# Tuning a minibinder against a DUF5666 protein

The starting design is a 67-residue minibinder that lays its second strand alongside a strand of its target, a DUF5666 domain-containing protein from Acidobacteriota.

Target sequence: MLNRTMNRFRRLVIVMLSFGALAAAQRPTTTPSQRAVTPAQINGVYKYDRNDFRVLALGHNKLKVQFNGEWMTRGGYPNIGEAIGEATINGNVATFIPGDTTKCKITMTFLRNKMIVEQEGLDADCGFGHNVMASGTYRRVRAGRPRWIPIPK

Starting design: MEIKLNREEFKEFVEEAVKEIDKTGKGYVQGAVKTEDKKRIYYIFTKNILYKIVQKGDTYYLTIIKK

Modelled complex:
Amino acid sequence: MLNRTMNRFRRLVIVMLSFGALAAAQRPTTTPSQRAVTPAQINGVYKYDRNDFRVLALGHNKLKVQFNGEWMTRGGYPNIGEAIGEATINGNVATFIPGDTTKCKITMTFLRNKMIVEQEGLDADCGFGHNVMASGTYRRVRAGRPRWIPIPK
Amino acid sequence: MEIKLNREEFKEFVEEAVKEIDKTGKGYVQGAVKTEDKKRIYYIFTKNILYKIVQKGDTYYLTIIKK
Repeated sequence: MLNRTMNRFRRLVIVMLSFGALAAAQRPTTTPSQRAVTPAQINGVYKYDRNDFRVLALGHNKLKVQFNGEWMTRGGYPNIGEAIGEATINGNVATFIPGDTTKCKITMTFLRNKMIVEQEGLDADCGFGHNVMASGTYRRVRAGRPRWIPIPK
Repeated sequence: MEIKLNREEFKEFVEEAVKEIDKTGKGYVQGAVKTEDKKRIYYIFTKNILYKIVQKGDTYYLTIIKK
């Protein structure tokens, strides 16, 4: 456990107000341009390969999202992964956790008419079928409120 | 007939199924997650048997669905 060296020491001096001493301009450097997005900019259906996402802004930094993915087995039946639930958005980046485990995290970065998705966790950690992974660069193929696909019982 | 599995037993079951599927080219693993209802359902077809596994928390309930 402790092979982790935290030698990157964080310096944390926040010096206020001392005016122009200008020792070091403290800039809160956030990620450049994490601009908020609007529902019109992100609502819709996004596709990549055999996968799709459906996205609807709910207000209050929440989205409803649905993932559907396939991986075709050699035997002709697809392995399938499906998930529907809420995501939290900050700026243009949303986090969707389809499982109740800390091992799965899906990050969705919204750009002009596309969405970059990065999955942390294995297929099974996210509750997907074998070889089904959400990562990819998705294009928005339909804008506006999506229709939800029922998940089988 | 319902069998209860813990997380480790579930992982082992899935790993064995995946090995068999990769070796023979027959079968599949499908998973569906409905986070708002806290439902996770897996359908695993391996060795000509179809299994349904419903996850509730850390417990997995496995039943055999007729092939």

Binder Gly31, Val33 and Thr35 form backbone hydrogen bonds along target Ile80, Glu82 and Ile84. Nearby, binder Tyr28 rests against target Tyr77, and Val18 in the binder's first helix meets target His130. All structures and outcomes here are computed predictions about the interface, not measurements. Each new design is made from the best design so far and compared with it, and changes always refer to binder residues.

## The paired strand and its surroundings

What does V33T, in the second strand, do to binding?

It is predicted to improve binding and is kept. Threonine preserves the backbone bonds to target Glu82 and Ile84 and still touches Ala83, but gives up valine's contacts with target Pro98 and Gly127. A polar side chain may suit this spot, where the target presents backbone groups.

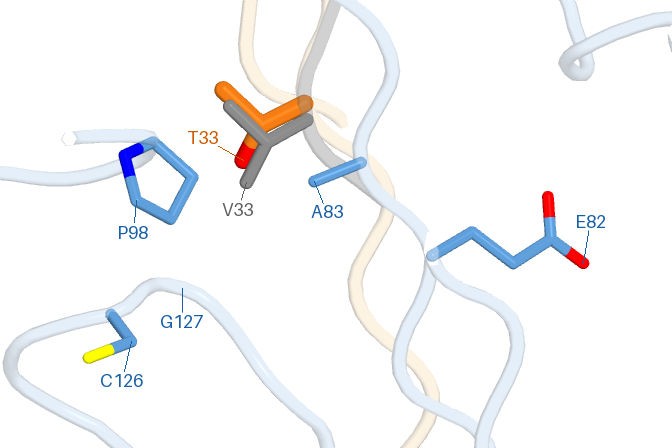
V33T near target Glu82, Ala83, Pro98 and Gly127, with the old side chain gray, the new one orange and target residues blue. Only one of the repeated predictions is pictured each time, with dashes for its possible hydrogen bonds; the description keeps to bonds found in a majority of the models.

How does G27A/R40E/F45W, spanning a loop and the third strand, fare?

It is predicted to bind far worse and is dropped. Beforehand, binder Arg40 lies against target Gly127, while binder Gly27 and Phe45 graze target Tyr77. The new design cannot be placed reliably on the target, so its contacts offer no explanation.

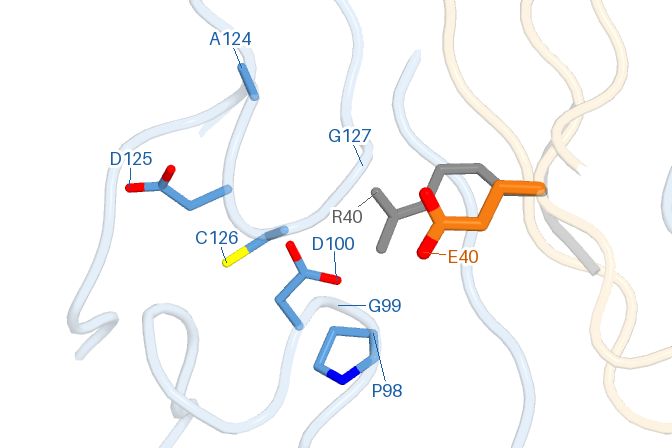
R40E, overlaid on the earlier design's pose, near target Pro98, Asp100, Asp125 and Gly127.

Does K67E, a charge reversal at the binder's C-terminus, matter?

It is predicted to be neutral, and lysine stays. Neither side chain holds a steady contact with the target, which probably leaves the charge little to act on.

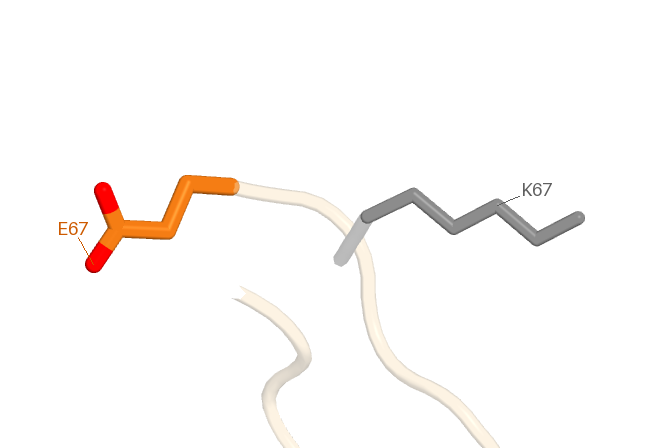
K67E, with the old binder overlaid on the new pose and no target residue close enough to draw.

What comes of adding a hydroxyl with F45Y?

The design outperforms in silico and becomes the best design so far. Where phenylalanine only brushes target Tyr77, tyrosine settles against it. Binder Gln30 also moves its hydrogen bond from the backbone of target Pro78 to Glu82, so the gain need not come from the ring contact alone.

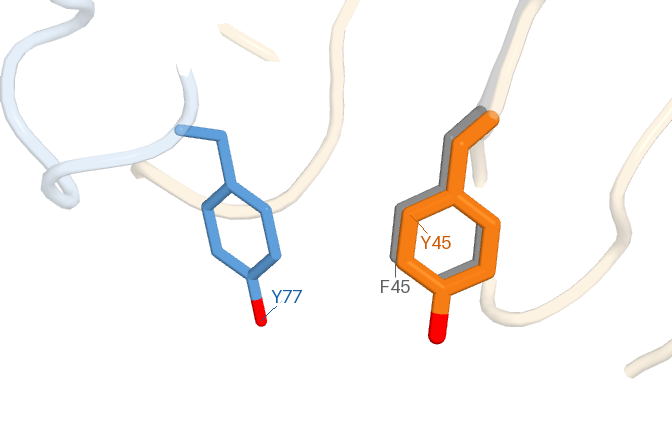
F45Y beside target Tyr77.

What happens with V18I/Q30R/K34D, in the helix and second strand?

The design is predicted to bind better, and all three changes are carried forward. Binder Arg30 replaces glutamine's hydrogen bond to target Glu82 with a salt bridge, still lies on target Ile80 and now reaches Pro152. Binder Ile18 keeps the contact with target His130, while binder Asp34 stays on target Ile84 but leaves Ile151. The new charge pair is a plausible cause, though it is not tested alone.

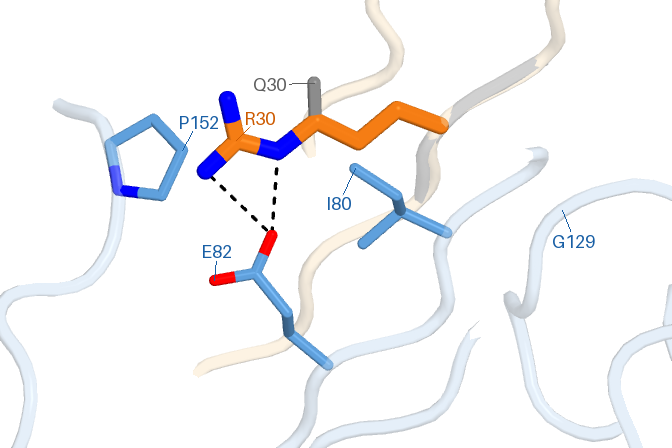
Q30R among target Ile80, Glu82, Gly129 and Pro152.

How does the interface respond to I18K/G31Y/A32R?

The combination is predicted to be strongly deleterious, yields no dependable bound structure and is discarded. Binder Gly31 and Ala32 ordinarily sit against the target strand around Glu82, so bulky replacements may obstruct pairing. The charge introduced near target His130 could also contribute.

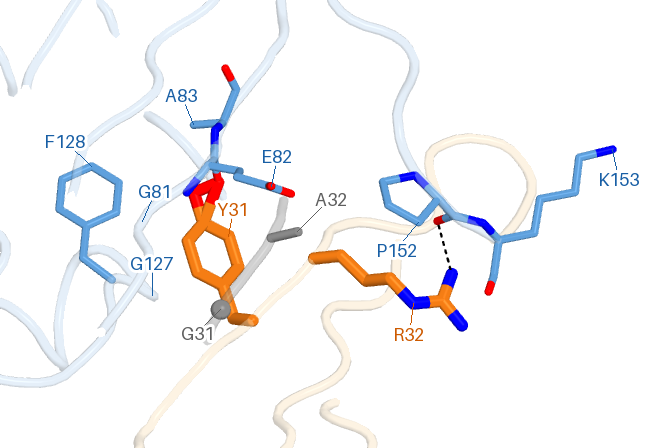
G31Y and A32R near target Gly81, Glu82, Phe128 and Pro152.

## The outer sheet and the strand beside target Ile84

What is the effect of Y60F, in the fifth strand?

Predicted binding is about the same, and the change is not kept. Neither ring engages the target consistently, so the hydroxyl appears to have no role at the interface. Salt bridges appear from binder Arg7 and Arg40 to target Asp100 without a net benefit.

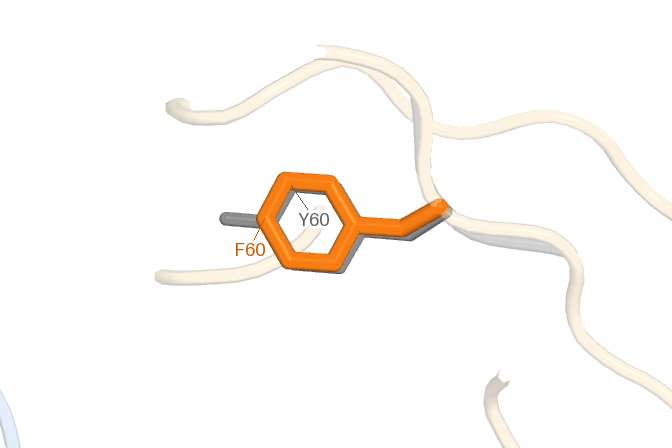
Y60F, with no target residue near enough to show.

What if D34G removes a side chain from the second strand?

The design performs comparably in silico, and aspartate stays. Aspartate leans on target Ile84, whereas glycine only skims Ile84 and Ile151. That side-chain contact may be worth little, or new contacts, such as binder Lys38 against target Gly99, may offset its loss.

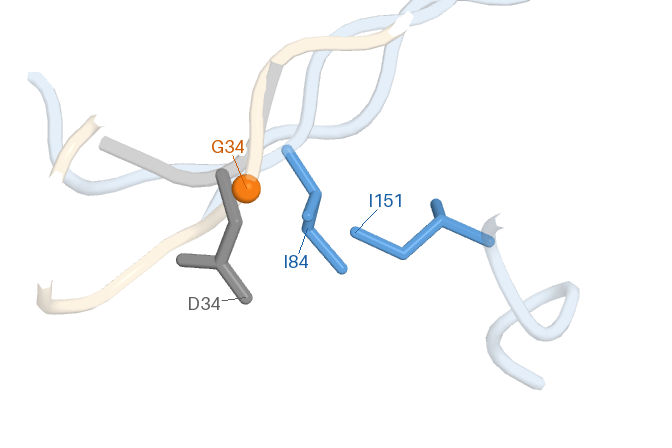
D34G beside target Ile84 and Ile151.

How does the larger side chain of T33H compare?

It is predicted to be neutral, so threonine remains. Histidine maintains the strand pairing, touches target Gly127 and hydrogen-bonds to its backbone, while binder Arg40 loses contact with that glycine. The position seems to accept polar residues of different sizes.

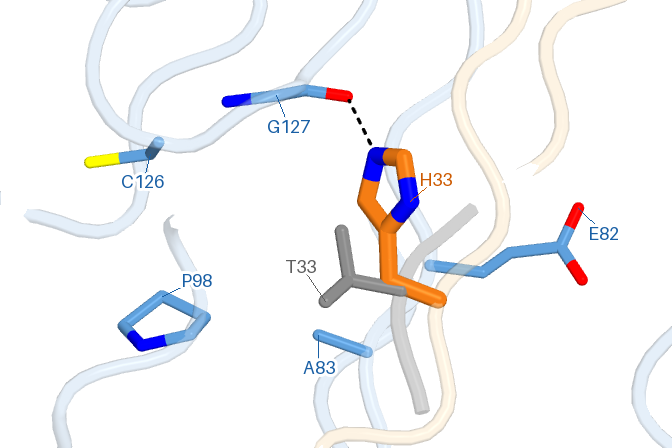
T33H near target Glu82, Ala83, Pro98 and Gly127.

Does removing a charge with D34N shift the result?

Predicted binding hardly moves, and aspartate is retained. Asparagine rests on target Ile84 just as aspartate does, suggesting that this position does not need a negative charge.

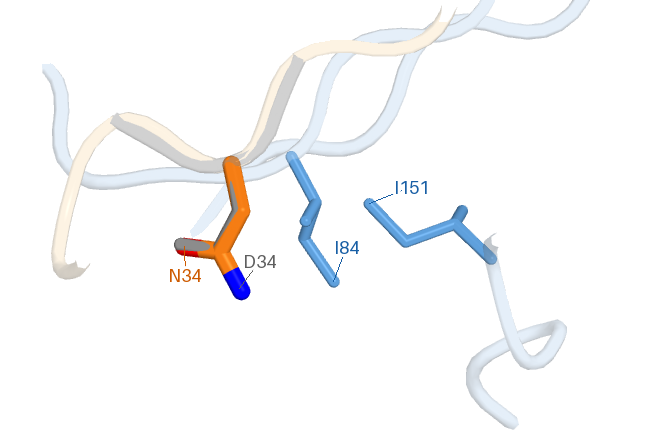
D34N next to target Ile84 and Ile151.

## Around target Tyr77, Pro98 and His130

What does the reversal Y45F do in the present background?

It is predicted to be neutral, and tyrosine stays. Phenylalanine now sits against target Tyr77 as tyrosine does. The hydroxyl's earlier advantage therefore seems to depend on the surrounding sequence, which has since changed.

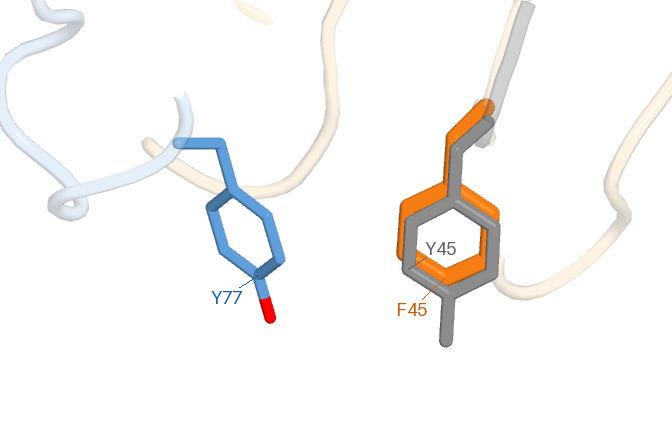
Y45F alongside target Tyr77.

How does G27L, in the loop before the second strand, turn out?

It is predicted to impair binding severely and is rejected. Like glycine, leucine makes only glancing contact with target Thr73 and Tyr77, and it also brushes Asn79, so the contacts do not explain the loss. The loop may need a backbone shape that glycine adopts easily, which would also fit the earlier design containing G27A.

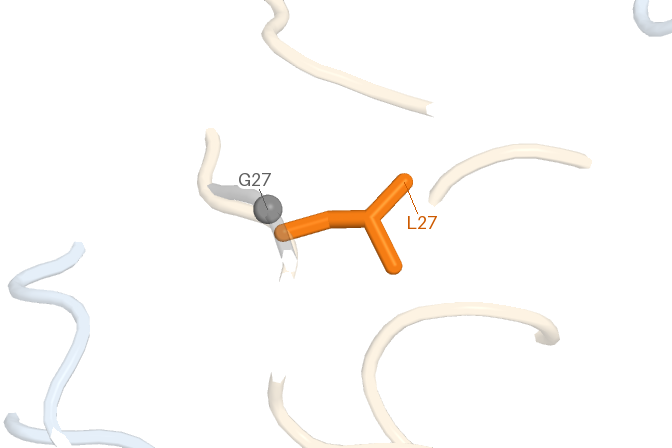
G27L, with the old binder superimposed on the new pose and no target residue within drawing range.

What follows from I18N/T35F/R40K?

The design underperforms by a wide margin in silico and is set aside. Binder Asn18 gains a hydrogen bond to target His130, binder Phe35 spreads over target Gly85, Phe96 and Pro98, and binder Lys40 trades contact with target Gly127 for a salt bridge to Asp100. Threonine's side-chain bond to the target Ile84 backbone disappears, but neutral designs lose it too. The contacts give no clear cause, and adding interactions evidently does not guarantee a better prediction.

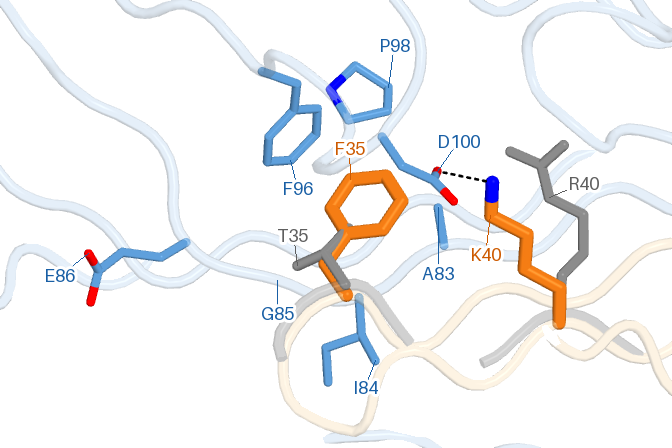
T35F and R40K near target Ile84, Gly85, Phe96, Pro98 and Asp100.

What does V29H, early in the second strand, contribute?

It leaves predicted binding essentially level and is not adopted. Histidine keeps valine's backbone bonds to target Asn79 and Ile80 and its contact with Gly129. It also touches target His130 and bonds to its backbone, a gain perhaps balanced by the cost of taking a polar ring out of water.

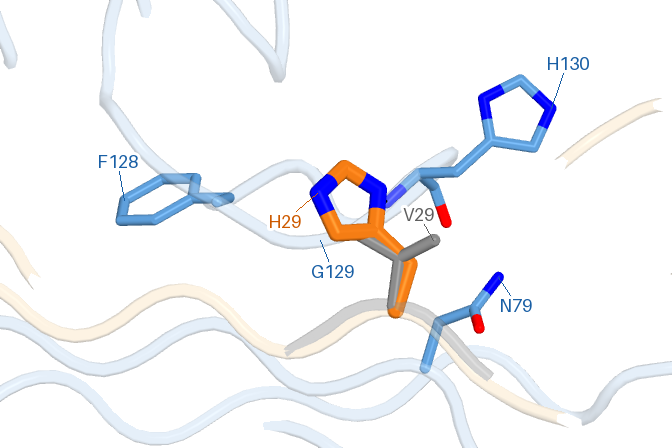
V29H, with the old binder overlaid on the new pose, near target Asn79, Phe128, Gly129 and His130.

Where does K23R/Y28W/T35P leave the design?

It is predicted to bind worse and is dropped. Binder Arg23 gains a backbone bond to target Arg74, and binder Trp28 stays on target Tyr77, although binder Lys26 and Tyr45 lose that ring. Binder Pro35, lacking both an amide hydrogen and a hydroxyl, loses threonine's hydrogen bonds to target Ile84. Either disturbance could account for the decline.

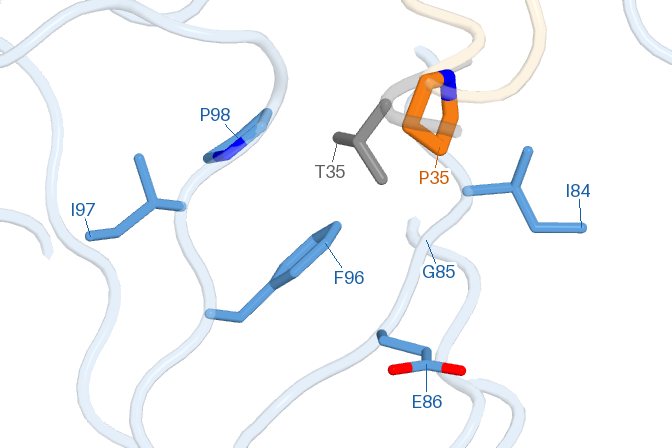
T35P near target Ile84, Gly85, Phe96 and Pro98.

## The paired strand and the target loop around Gly127

What is the result of K23Y/G31S/D34Q?

The combination is predicted to be highly deleterious and is not kept. Binder Tyr23 gains a backbone bond to target Arg74, and binder Gln34 remains on target Ile84. Binder Ser31 preserves the strand pairing and reaches target Gly127 and Phe128, but neighboring binder Arg30 loses its salt bridge to target Glu82 and its contact with Pro152. Even a small side chain at position 31 may shift the strand, though serine is not tested alone.

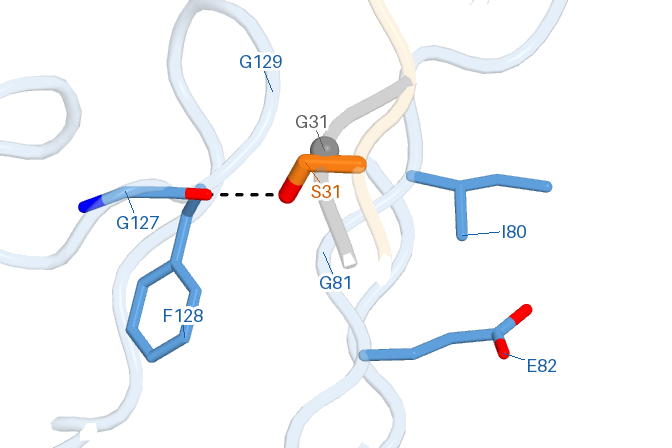
G31S among target Ile80, Gly81, Glu82, Gly127 and Phe128.

How does V14L/D22E/Y42W, enlarging side chains in the helix and third strand, perform?

It is predicted to be beneficial and becomes the best design so far. Binder Trp42 lies against target Ala124 and Gly127, where tyrosine only grazes Gly127. Binder Glu22 keeps the backbone bond to target Arg74 and adds a hydrogen bond to His130, while binder Leu14 just reaches target Ala124. The larger side chains may close gaps at the interface, but their contributions cannot be separated.

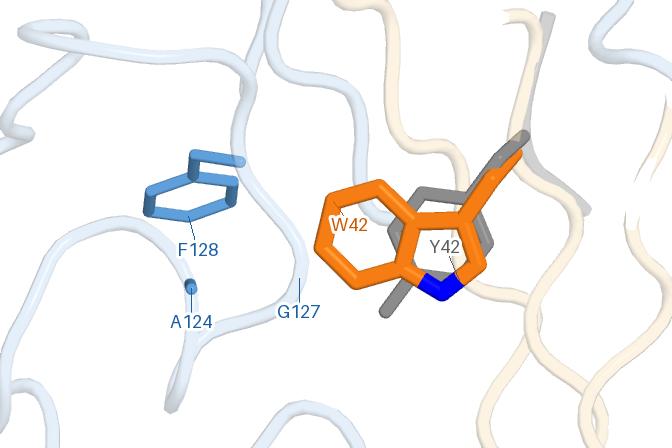
Y42W beside target Ala124, Gly127 and Phe128.

Does reversing a helix charge with E8K make a difference?

It is predicted to be neutral, and glutamate stays. Neither residue has a lasting contact with the target, so this charge is probably too remote to matter.

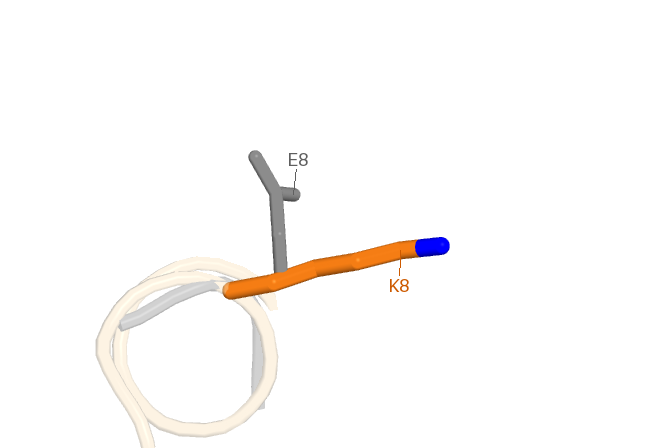
E8K, with no target residue close enough to appear.

What does R30F/T33L/D34K, all in the second strand, do?

It is predicted to bind far worse and is discarded. Binder Phe30 touches target Ile80, Glu82 and Pro152 but cannot form arginine's salt bridge. Binder Leu33 keeps threonine's contacts, binder Lys34 loosens from target Ile84, and binder Ala32 loses target Glu82 and Pro152. The missing charge pair is a reasonable suspect, although the other changes may share the blame.

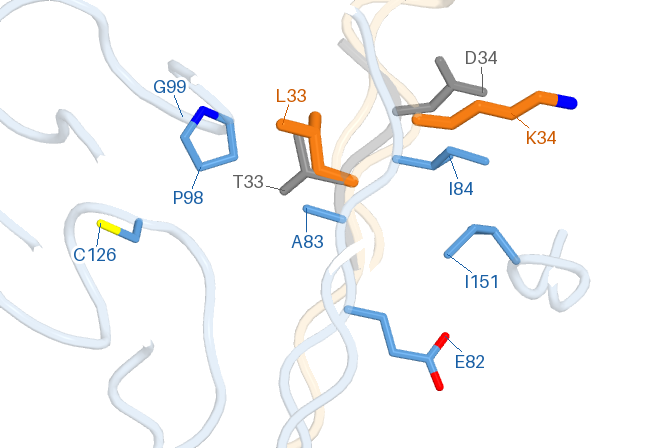
T33L and D34K near target Glu82, Ile84, Pro98 and Ile151.

## The whole interface

The best design overall carries V14L/V18I/D22E/Q30R/V33T/K34D/Y42W/F45Y. Its modelled interface is confident, and it is predicted to bind far better than the starting design.

Final design: MEIKLNREEFKEFLEEAIKEIEKTGKGYVRGATDTEDKKRIWYIYTKNILYKIVQKGDTYYLTIIKK

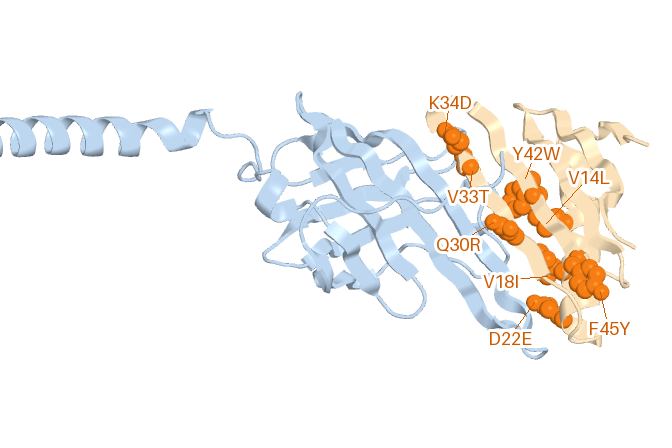
The final complex, with the target pale blue, the binder pale orange and side chains that differ from the start as orange spheres.

The predictions favor a binder whose residues 29 to 35 pair through their backbone with target Asn79 to Ile84. Along that stretch, they favor arginine at binder position 30 opposite target Glu82, a polar residue such as threonine or histidine at binder position 33, and threonine at 35. Binder position 34 tolerates aspartate, asparagine or glycine.

Around the strand, the favored design places aromatic rings at binder positions 28 and 45 against target Tyr77, and binder Trp42 over target Ala124 and Gly127. Target His130 receives a hydrophobic contact from binder Ile18 and a hydrogen bond from binder Glu22, while binder Arg40 bonds to the backbone of target Pro98, Asp125 and Cys126. Several of these preferences rest on grouped changes.

The predictions argue for keeping glycine at binder position 27, where leucine alone is very costly. With less certainty, they argue against any side chain at 31, bulk at 32, proline or phenylalanine at 35, and giving up the salt bridge to target Glu82.